Interviewer: The target is a DUF600 family protein from unclassified Betaproteobacteria: MQGAAAEADSAGVKAIEAIFACVAQGLPEGWQRAWVVVTEMSGTGKERTFEGRFTLSLEAAGDKRWDFVPCNARSVAEGVYGLNDFLEPEKRNWKVATLLFTPNGRFELKYDYTR

The starting binder is this nanobody, numbered sequentially along its chain: QVQLQESGGGLVQAGGSLRLSCAASGRTSSIFNTGWYRQAPGKERELVATIFSNGQASYADSVRGRFTIARDNAKNTVYLQMNSLNPEDTAVYYCNAIIVRRGSFGSENYWGQGTQVTVSS

Folding the sequences together gives this model.
């Protein structure tokens, strides 16, 4: 791997690590799934705003969900928005971002462009 | 584009020790975490231990205090030191890496082929 590619990889890894570290501080023992949902709230003019919602499940199926509070809700939402730096420019205009974590550190990230 | 090669499994008496190794190659700079799983005959695969790129580790309750996961970044290798083994630890042990994918930004899993650990009483 070239140095520039390795640096880009490292930046992406660090970004996800920062988000997970904060999310994990709000999770109870035995958690199985944790969702971070960041929704673009309408913003006019100079500033778009985003709202974060944080839910968890104690079951692998994820059917029952509860709200939780990460270490800092605003920092998590800003962190998720900052992941746009790793998207192609034409993919950055999403309306909802959903980031799912599991205890093994696996994550999934989905973007919705309509509401 | 990560390949994982496990080694270090074998037959050991109860109370003994083994060290498993998971050597990673390819685009290793994109690894978010590395973990060890195990699957005993007739059972579902279970998480044993994980280590994140920042060095933090976590363990299943059944192995806490007996197993230690560690990483050698220079060799792109993750180790599982298994002490005080008992017959219940008998299983195929698998290495797993979770990769941060770029472009569409997401994660991918890569698995090794597994190494057998057998603990005799």
């Amino acid at each position: 791997m070239q140095g520039a590619a390795a640096e880009a990889d490292s930046a992406g890894v660090k970004a996800i690590e920062a988000i997970f570290a904060c999310v994990a501080q709000g999770l109870p023992e035995g958690w199985q799934r944790a969702w971070v949902v960041v929704t673009e709230m309408s913003g006019t003019g100079k500033e778009r705003t985003f709202e974060g919602r944080f839910t968890l499940s104690l079951e692998a199926a994820g059917d029952k969900r509860w709200d939780f509070v990460p270490c800092n809700a605003r920092s998590v939402a800003e962190g998720v928005y900052g992941l746009n730096d790793f998207l192609e420019p034409e993919k950055r205009n999403w309306k909802v971002a959903t980031l799912l974590f599991t205890p093994n550190g696996r994550f999934e990230l989905k973007y919705d462009y309509t509401r | 584009q990560v390949q994982l090669q496990e080694s270090g499994g074998g037959l050991v008496q109860a109370g003994g020790s083994l060290r498993l190794s998971c050597a990673a190659s390819g685009r290793t700079s994109s690894i978010f975490n590395t973990g060890w799983y195990r699957q005993a005959p007739g059972k579902e695969r279970e998480l044993v231990a994980t280590i994140f790129s920042n060095g933090q580790a976590s363990y299943a309750d059944s192995v806490r205090g007996r197993f230690t996961i560690a990483r050698d970044n220079a060799k792109n290798t993750v180790y599982l030191q298994m002490n005080s083994l008992n017959p219940e630890d008998t299983a195929v042990y698998y290495c797993n890496a979770i990769i941060v994918r770029r472009g569409s930004f997401g994660s991918e899993n890569y698995w090794g082929q597994g190494t057998q650990v057998t603990v005799s009483s």

Designer: Every structure and effect here is computed by modelling and comparing interfaces, and none is measured.

Interviewer: Round 1 changes the binder's glycine 103 to isoleucine and phenylalanine 105 to valine, both in CDR3. What happens?

Designer: Predicted binding is weaker, so the starting design remains our reference, the best so far. Gly103 only grazes the target, but Phe105 rests against target Gly12, Ile16, Leu83, Phe86 and Leu109. Valine may cover that greasy patch poorly, though the variant has no reliable pose and either substitution could be responsible.

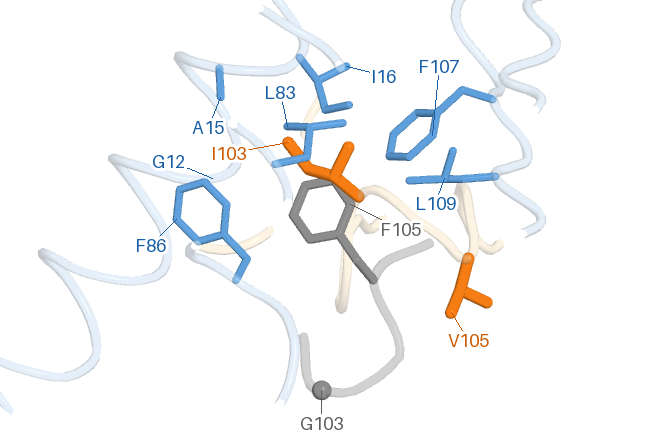
Glycine 103 to isoleucine and phenylalanine 105 to valine, with old side chains gray, new ones orange, and target residues including Ile16 and Phe86 blue. In every panel, a dashed line is a polar contact in that particular model; some don't hold up in repeat predictions, and the text doesn't count them.

Interviewer: Round 2 takes serine 104 to valine and asparagine 109 to glutamate, also in CDR3.

Designer: Predicted binding is much stronger, and this becomes the reference. Binder Asn109 hardly reaches target Arg106, whereas Glu109 forms a salt bridge with it. Position 104 trades a faint contact with target Leu87 for one with Leu109, and binder Asn33 loses its hydrogen bond to the backbone of target Asn104. The charge pair is a plausible explanation, but this round cannot separate the substitutions.

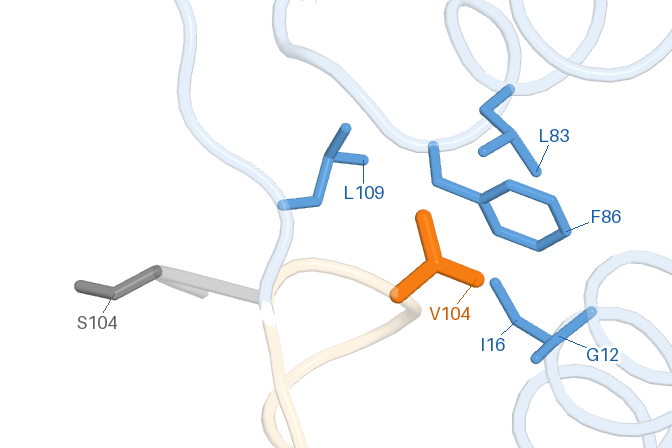
Serine 104 to valine, with target Ile16, Phe86 and Leu109.

Interviewer: What about phenylalanine 52 to tryptophan in CDR2, with valine 100 to asparagine in CDR3?

Designer: That pair comes out far behind in the prediction. In the reference, Phe52 lies against target Phe20 and Gly105, and Val100 against target Val13 and Phe107. A larger ring might crowd the first site, and a polar amide might suit the second poorly. Without a dependable pose, both remain guesses.

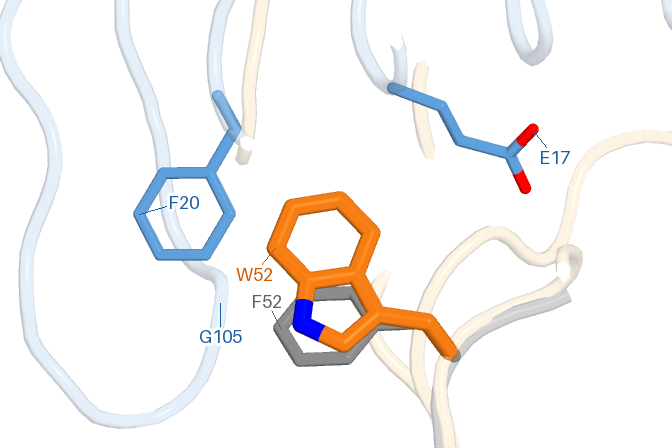
Phenylalanine 52 to tryptophan, with target Glu17, Phe20 and Gly105.

Interviewer: Round 4 combines phenylalanine 52 to tyrosine with serine 107 to phenylalanine in CDR3.

Designer: This is predicted to diminish binding greatly, and the binder cannot be placed with confidence. In the reference, binder Ser107 sits against target Phe107 and hydrogen bonds to its backbone through both main chain and side chain. A bulky ring could disrupt that close pairing, although the hydroxyl added at binder position 52 may also contribute.

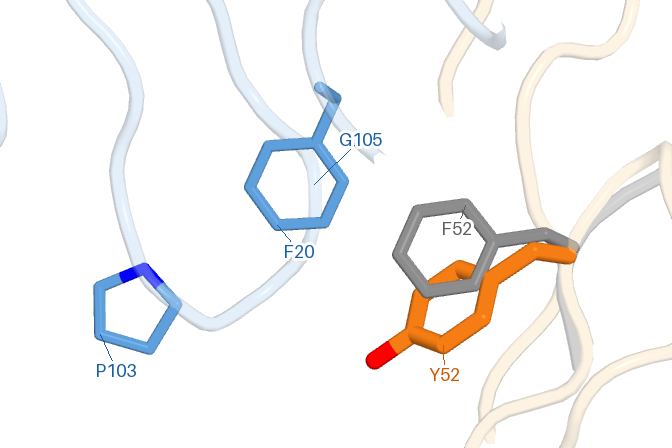
Phenylalanine 52 to tyrosine, with target Phe20, Pro103 and Gly105.

Interviewer: How does glycine 106 to methionine fare in CDR3?

Designer: It comes out behind in the prediction. Gly106 brushes target Phe107, and methionine adds only a light touch on target Glu108, while binder Ser29 gains contact with target Asp9. These contacts do not explain the loss. Perhaps the loop needs glycine's flexibility.

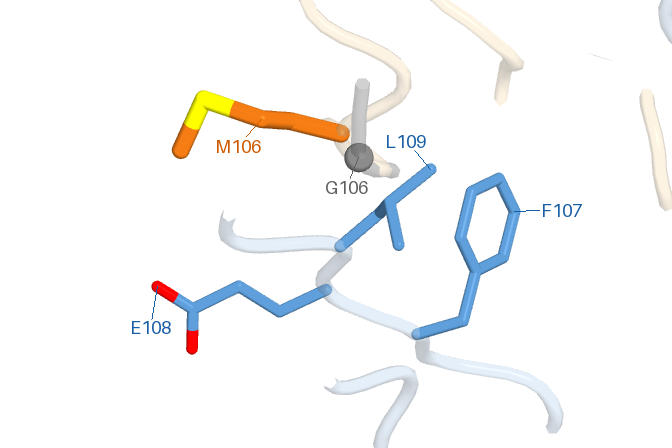
Glycine 106 to methionine, with target Phe107, Glu108 and Leu109.

Interviewer: Round 6 moves to CDR1, with serine 29 to proline.

Designer: Predicted binding is far weaker, with no trustworthy pose. Ser29 nestles against target Ala6 and hydrogen bonds to target Asp9. Proline has neither a hydroxyl nor a backbone NH to donate, and it constrains the chain, so it may both remove that bond and distort the loop.

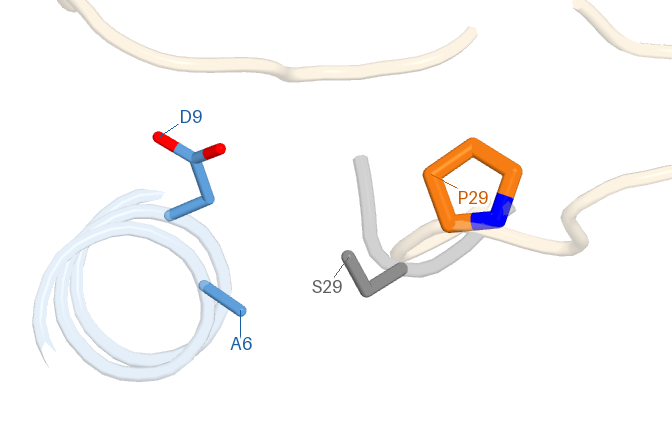
Serine 29 to proline, with target Ala6 and Asp9.

Interviewer: And arginine 27 to serine, in the same loop?

Designer: That is predicted to diminish binding. Arg27 forms a salt bridge with target Asp9, while the short, neutral serine finds no lasting partner. Binder Ser29 also loses its contacts with target Ala6 and Asp9, which suggests that the bridge helps hold this stretch of CDR1 against the helix.

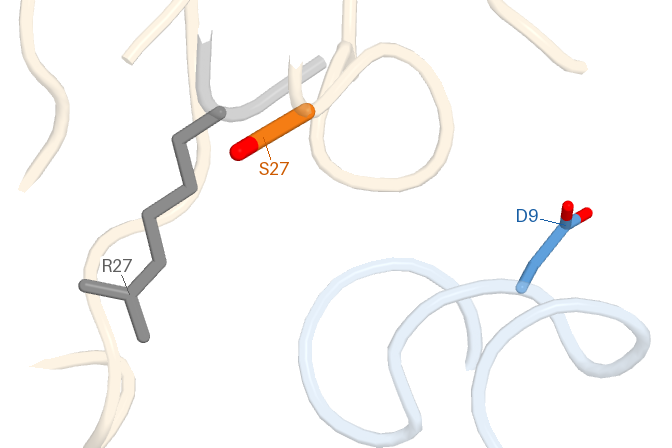
Arginine 27 to serine, with target Asp9.

Interviewer: Round 8 pairs phenylalanine 32 to leucine in CDR1 with glutamate 109 to asparagine.

Designer: The design falls far behind in the prediction. Binder Phe32 fits against target Ile16, Glu17, Gly105 and Phe107, but leucine only skims Val13 and Glu17. Binder Asn109 gives up the salt bridge to target Arg106. The pose shifts, and new contacts from binder Ser53 and Val100 evidently do not compensate. Aromatic packing and a charge pair disappear together, so I cannot divide the blame.

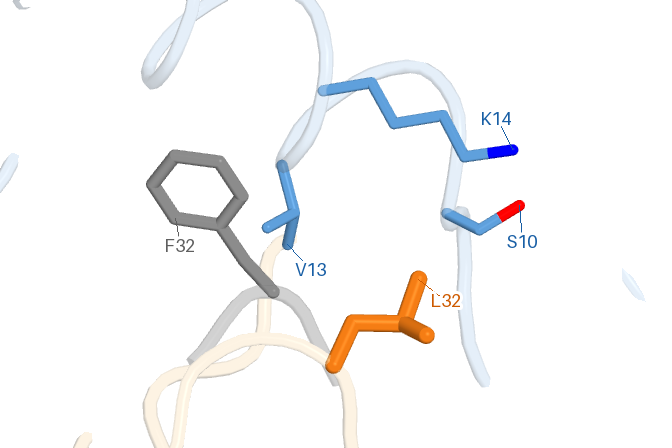
Phenylalanine 32 to leucine, with target Ser10, Val13 and Lys14.

Interviewer: What does serine 53 to threonine do in CDR2?

Designer: Predicted binding is essentially unchanged, and the reference keeps serine. Both residues hydrogen bond to target Glu17. Threonine preserves the hydroxyl, and its extra methyl group seems to be tolerated without adding anything useful.

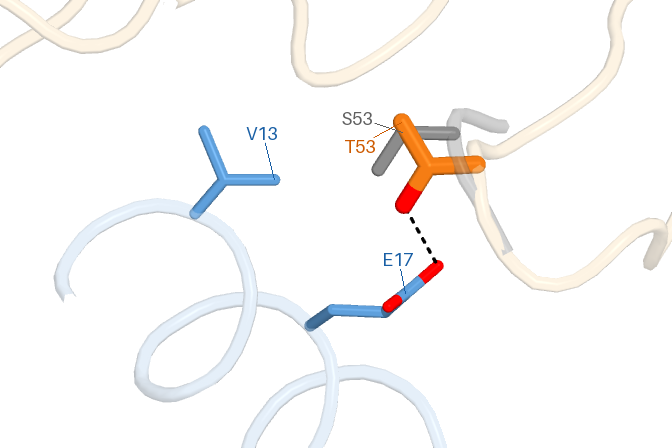
Serine 53 to threonine, with target Val13 and Glu17.

Interviewer: Next door, round 10 changes asparagine 54 to histidine.

Designer: It comes out level in the prediction, so asparagine stays. Either residue leans on target Glu17 and hydrogen bonds to it through the binder's backbone. A main-chain bond can survive a side-chain swap, which probably explains the tie.

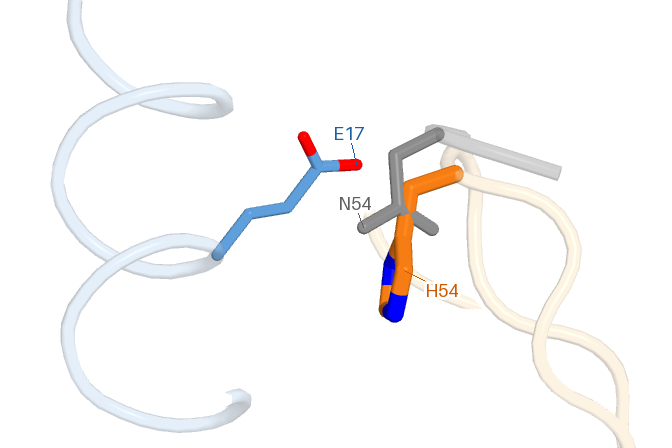
Asparagine 54 to histidine, with target Glu17.

Interviewer: Round 11 returns to CDR3 with phenylalanine 105 to lysine.

Designer: Predicted binding is stronger, and Lys105 joins the reference. Although well packed in the starting design, Phe105 by now only grazes target Phe86, Phe107 and Leu109. Lysine makes a backbone-to-backbone hydrogen bond with target Leu109. The gain may therefore reflect how the loop lies along the target's strand, since no salt bridge appears. A residue's role can change once its neighbours do.

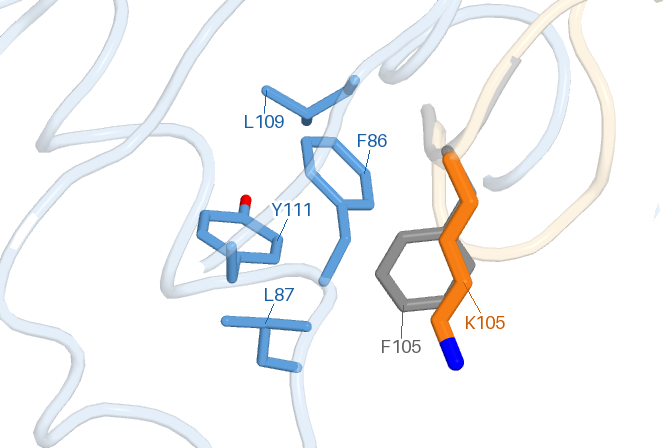
Phenylalanine 105 to lysine, with target Phe86, Leu109 and Tyr111.

Interviewer: What follows from valine 104 to tryptophan, right beside it?

Designer: Much weaker predicted binding. In the current reference, Val104 is seated against target Ile16, Phe86 and Phe107, and tryptophan retains only Phe86. Binder Phe32 and Asn54 also lose packing against target Phe20 and Glu17 respectively, though binder Leu47 gains contact with target Asn104. The indole is probably too large for a spot that accommodates valine.

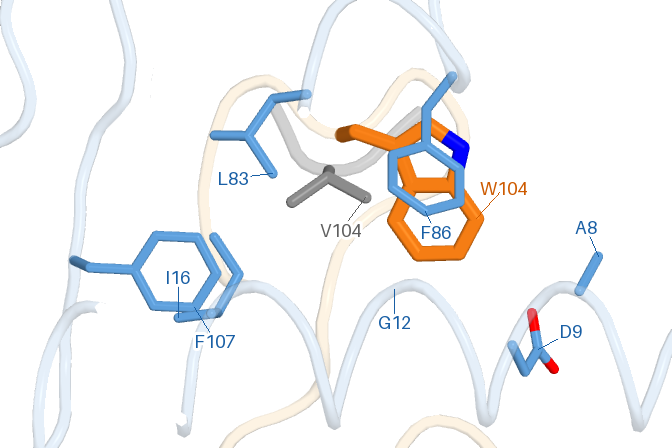
Valine 104 to tryptophan, with target Ile16, Phe86 and Phe107.

Interviewer: Round 13 changes the binder's glutamate 109 to tryptophan.

Designer: It lands far behind in the prediction and yields no reliable pose. Tryptophan cannot replace the salt bridge to target Arg106. This single substitution supports the value of an acid here, although the ring's bulk could do harm of its own.

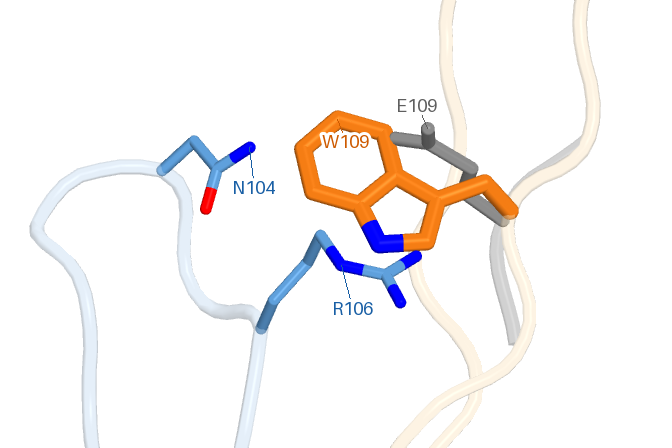
Glutamate 109 to tryptophan, with target Asn104 and Arg106.

Interviewer: How about asparagine 54 to arginine in CDR2?

Designer: Predicted binding is about the same, and the reference stands. Arginine keeps the backbone hydrogen bond and packing with target Glu17 and adds a salt bridge to it. The cost of ordering a long side chain and stripping water from the charges may cancel that benefit.

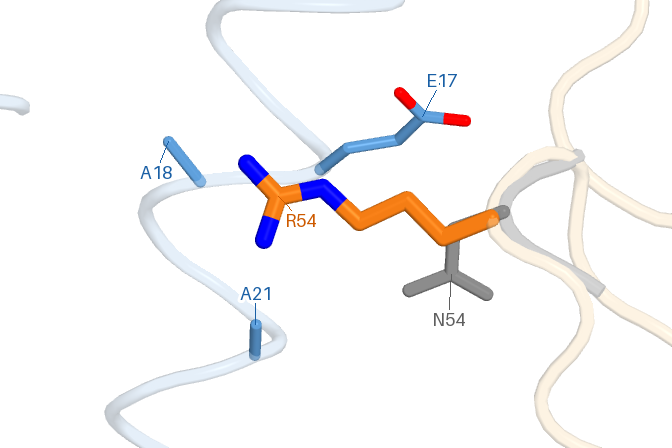
Asparagine 54 to arginine, with target Glu17, Ala18 and Ala21.

Interviewer: Round 15 repeats glycine 106 to methionine, now next to binder Lys105.

Designer: This time it is predicted to diminish binding sharply. Glycine lightly touches target Phe107, Glu108 and Leu109, while methionine settles against Glu108. Binder Ser53 gains a backbone hydrogen bond to target Glu17 and Lys105 reaches target Tyr111, but binder Arg102 loses a salt bridge with target Asp9. Methionine loses in both backgrounds, consistent with a loop shape that favors glycine.

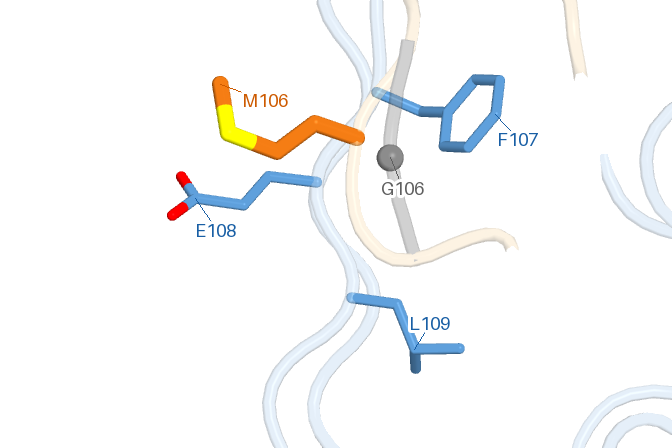
Glycine 106 to methionine, with target Phe107, Glu108 and Leu109.

Interviewer: What happens with asparagine 33 to serine in CDR1?

Designer: It is predicted to boost binding, and Ser33 enters the reference. Asn33 rests on target Gly105, whereas serine hydrogen bonds to the backbone of target Asn104. That same target residue gains a hydrogen bond from binder Tyr37 and packing from Phe52 and Ile98. Binder Phe32 loses contact with target Phe107, and Phe52 with target Gly105. The smaller side chain seems to let the binder close around the Asn104 loop.

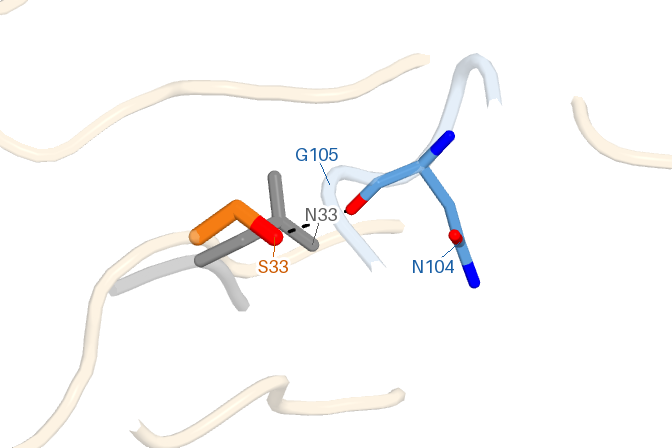
Asparagine 33 to serine, with target Asn104 and Gly105.

Interviewer: Round 17 takes threonine 50 to arginine in CDR2.

Designer: The prediction is a draw, so threonine remains. Both contact target Asn104, and arginine adds a hydrogen bond to its backbone. However, binder Tyr37 loses its own bond to that residue, and nearby packing is both gained and lost. It looks like an even exchange.

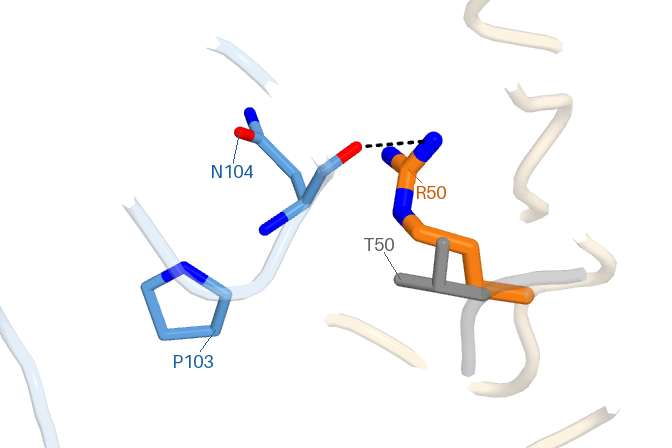
Threonine 50 to arginine, with target Pro103 and Asn104.

Interviewer: And serine 107 to aspartate in CDR3?

Designer: Predicted binding is far weaker. Aspartate touches target Arg106 and Phe107 and still bonds to the latter's backbone, but serine's main-chain pairing is gone. Binder Ser29 and Ser33 also lose their hydrogen bonds to target Asp9 and Asn104, despite new contacts from binder Arg27 and Phe32. Disturbing the strand pairing may unsettle CDR1 as well.

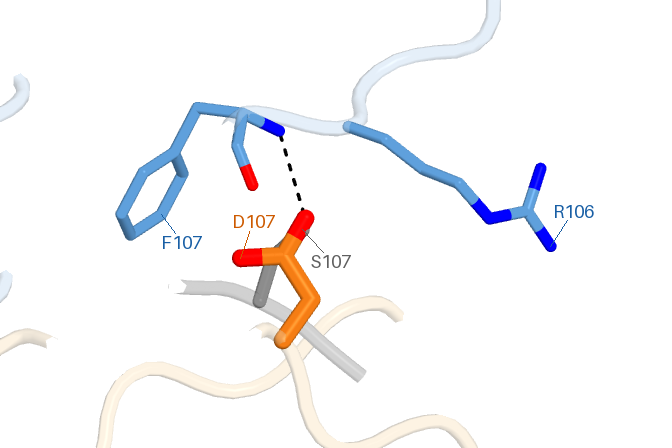
Serine 107 to aspartate, with target Arg106 and Phe107.

Interviewer: Round 19 changes serine 29 to arginine in CDR1.

Designer: Predicted binding holds steady, and the reference keeps serine. Arginine exchanges the contacts with target Ala6 and Asp9 for a hydrogen bond to target Ser10. Serine's particular contacts thus seem replaceable, suggesting that proline's penalty comes from its rigidity or its inability to offer another bond.

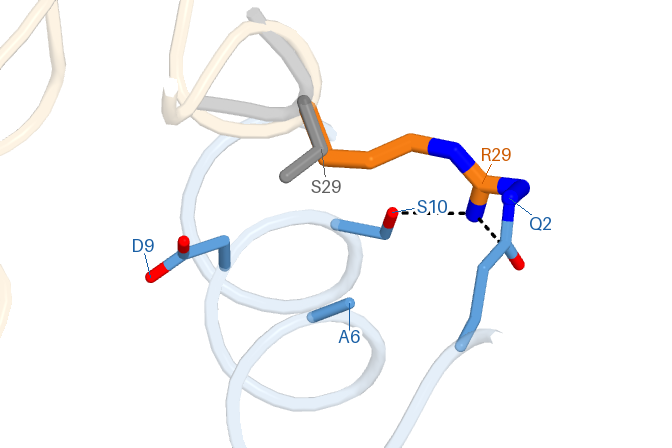
Serine 29 to arginine, with target Ala6, Asp9 and Ser10.

Interviewer: Which design is best overall?

Designer: The reference from round 16, whose predicted binding is much stronger than the starting design's, with a confidently modelled interface. It carries asparagine 33 to serine, serine 104 to valine, phenylalanine 105 to lysine and asparagine 109 to glutamate.

Its sequence is: QVQLQESGGGLVQAGGSLRLSCAASGRTSSIFSTGWYRQAPGKERELVATIFSNGQASYADSVRGRFTIARDNAKNTVYLQMNSLNPEDTAVYYCNAIIVRRGVKGSEEYWGQGTQVTVSS

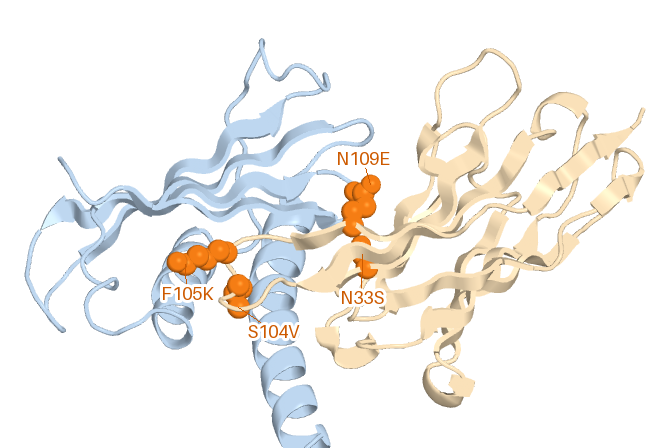
The whole final complex, with the target pale blue, the binder pale orange and side chains that differ from the start as orange spheres.

Interviewer: What does this target want from a binder?

Designer: The predictions favor a CDR3 that pairs with the target's strand, with binder Lys105 and Ser107 bonding backbone to backbone with target Leu109 and Phe107, and glycine between them. They also favor two charge pairs: an acid at binder position 109 for target Arg106, and arginine at 27 for target Asp9.

The modelled hydrophobic contact comes from aromatic rings at binder positions 32 and 52, near target Phe20, and compact valines at 100 and 104, the first against target Val13 and Phe107, the second against Ile16 and Phe86. Around target Asn104, a small hydrogen-bonding residue at binder position 33 is preferred, supported by framework Tyr37.

Binder positions 29, 50, 53 and 54 accept the polar replacements tried, without predicted gain. The predictions argue against serine at 27, proline at 29, tryptophan at 104 or 109, methionine at 106 and aspartate at 107. Above all, they favor side chains that fit while leaving the backbone pairing and neighbouring contacts largely intact.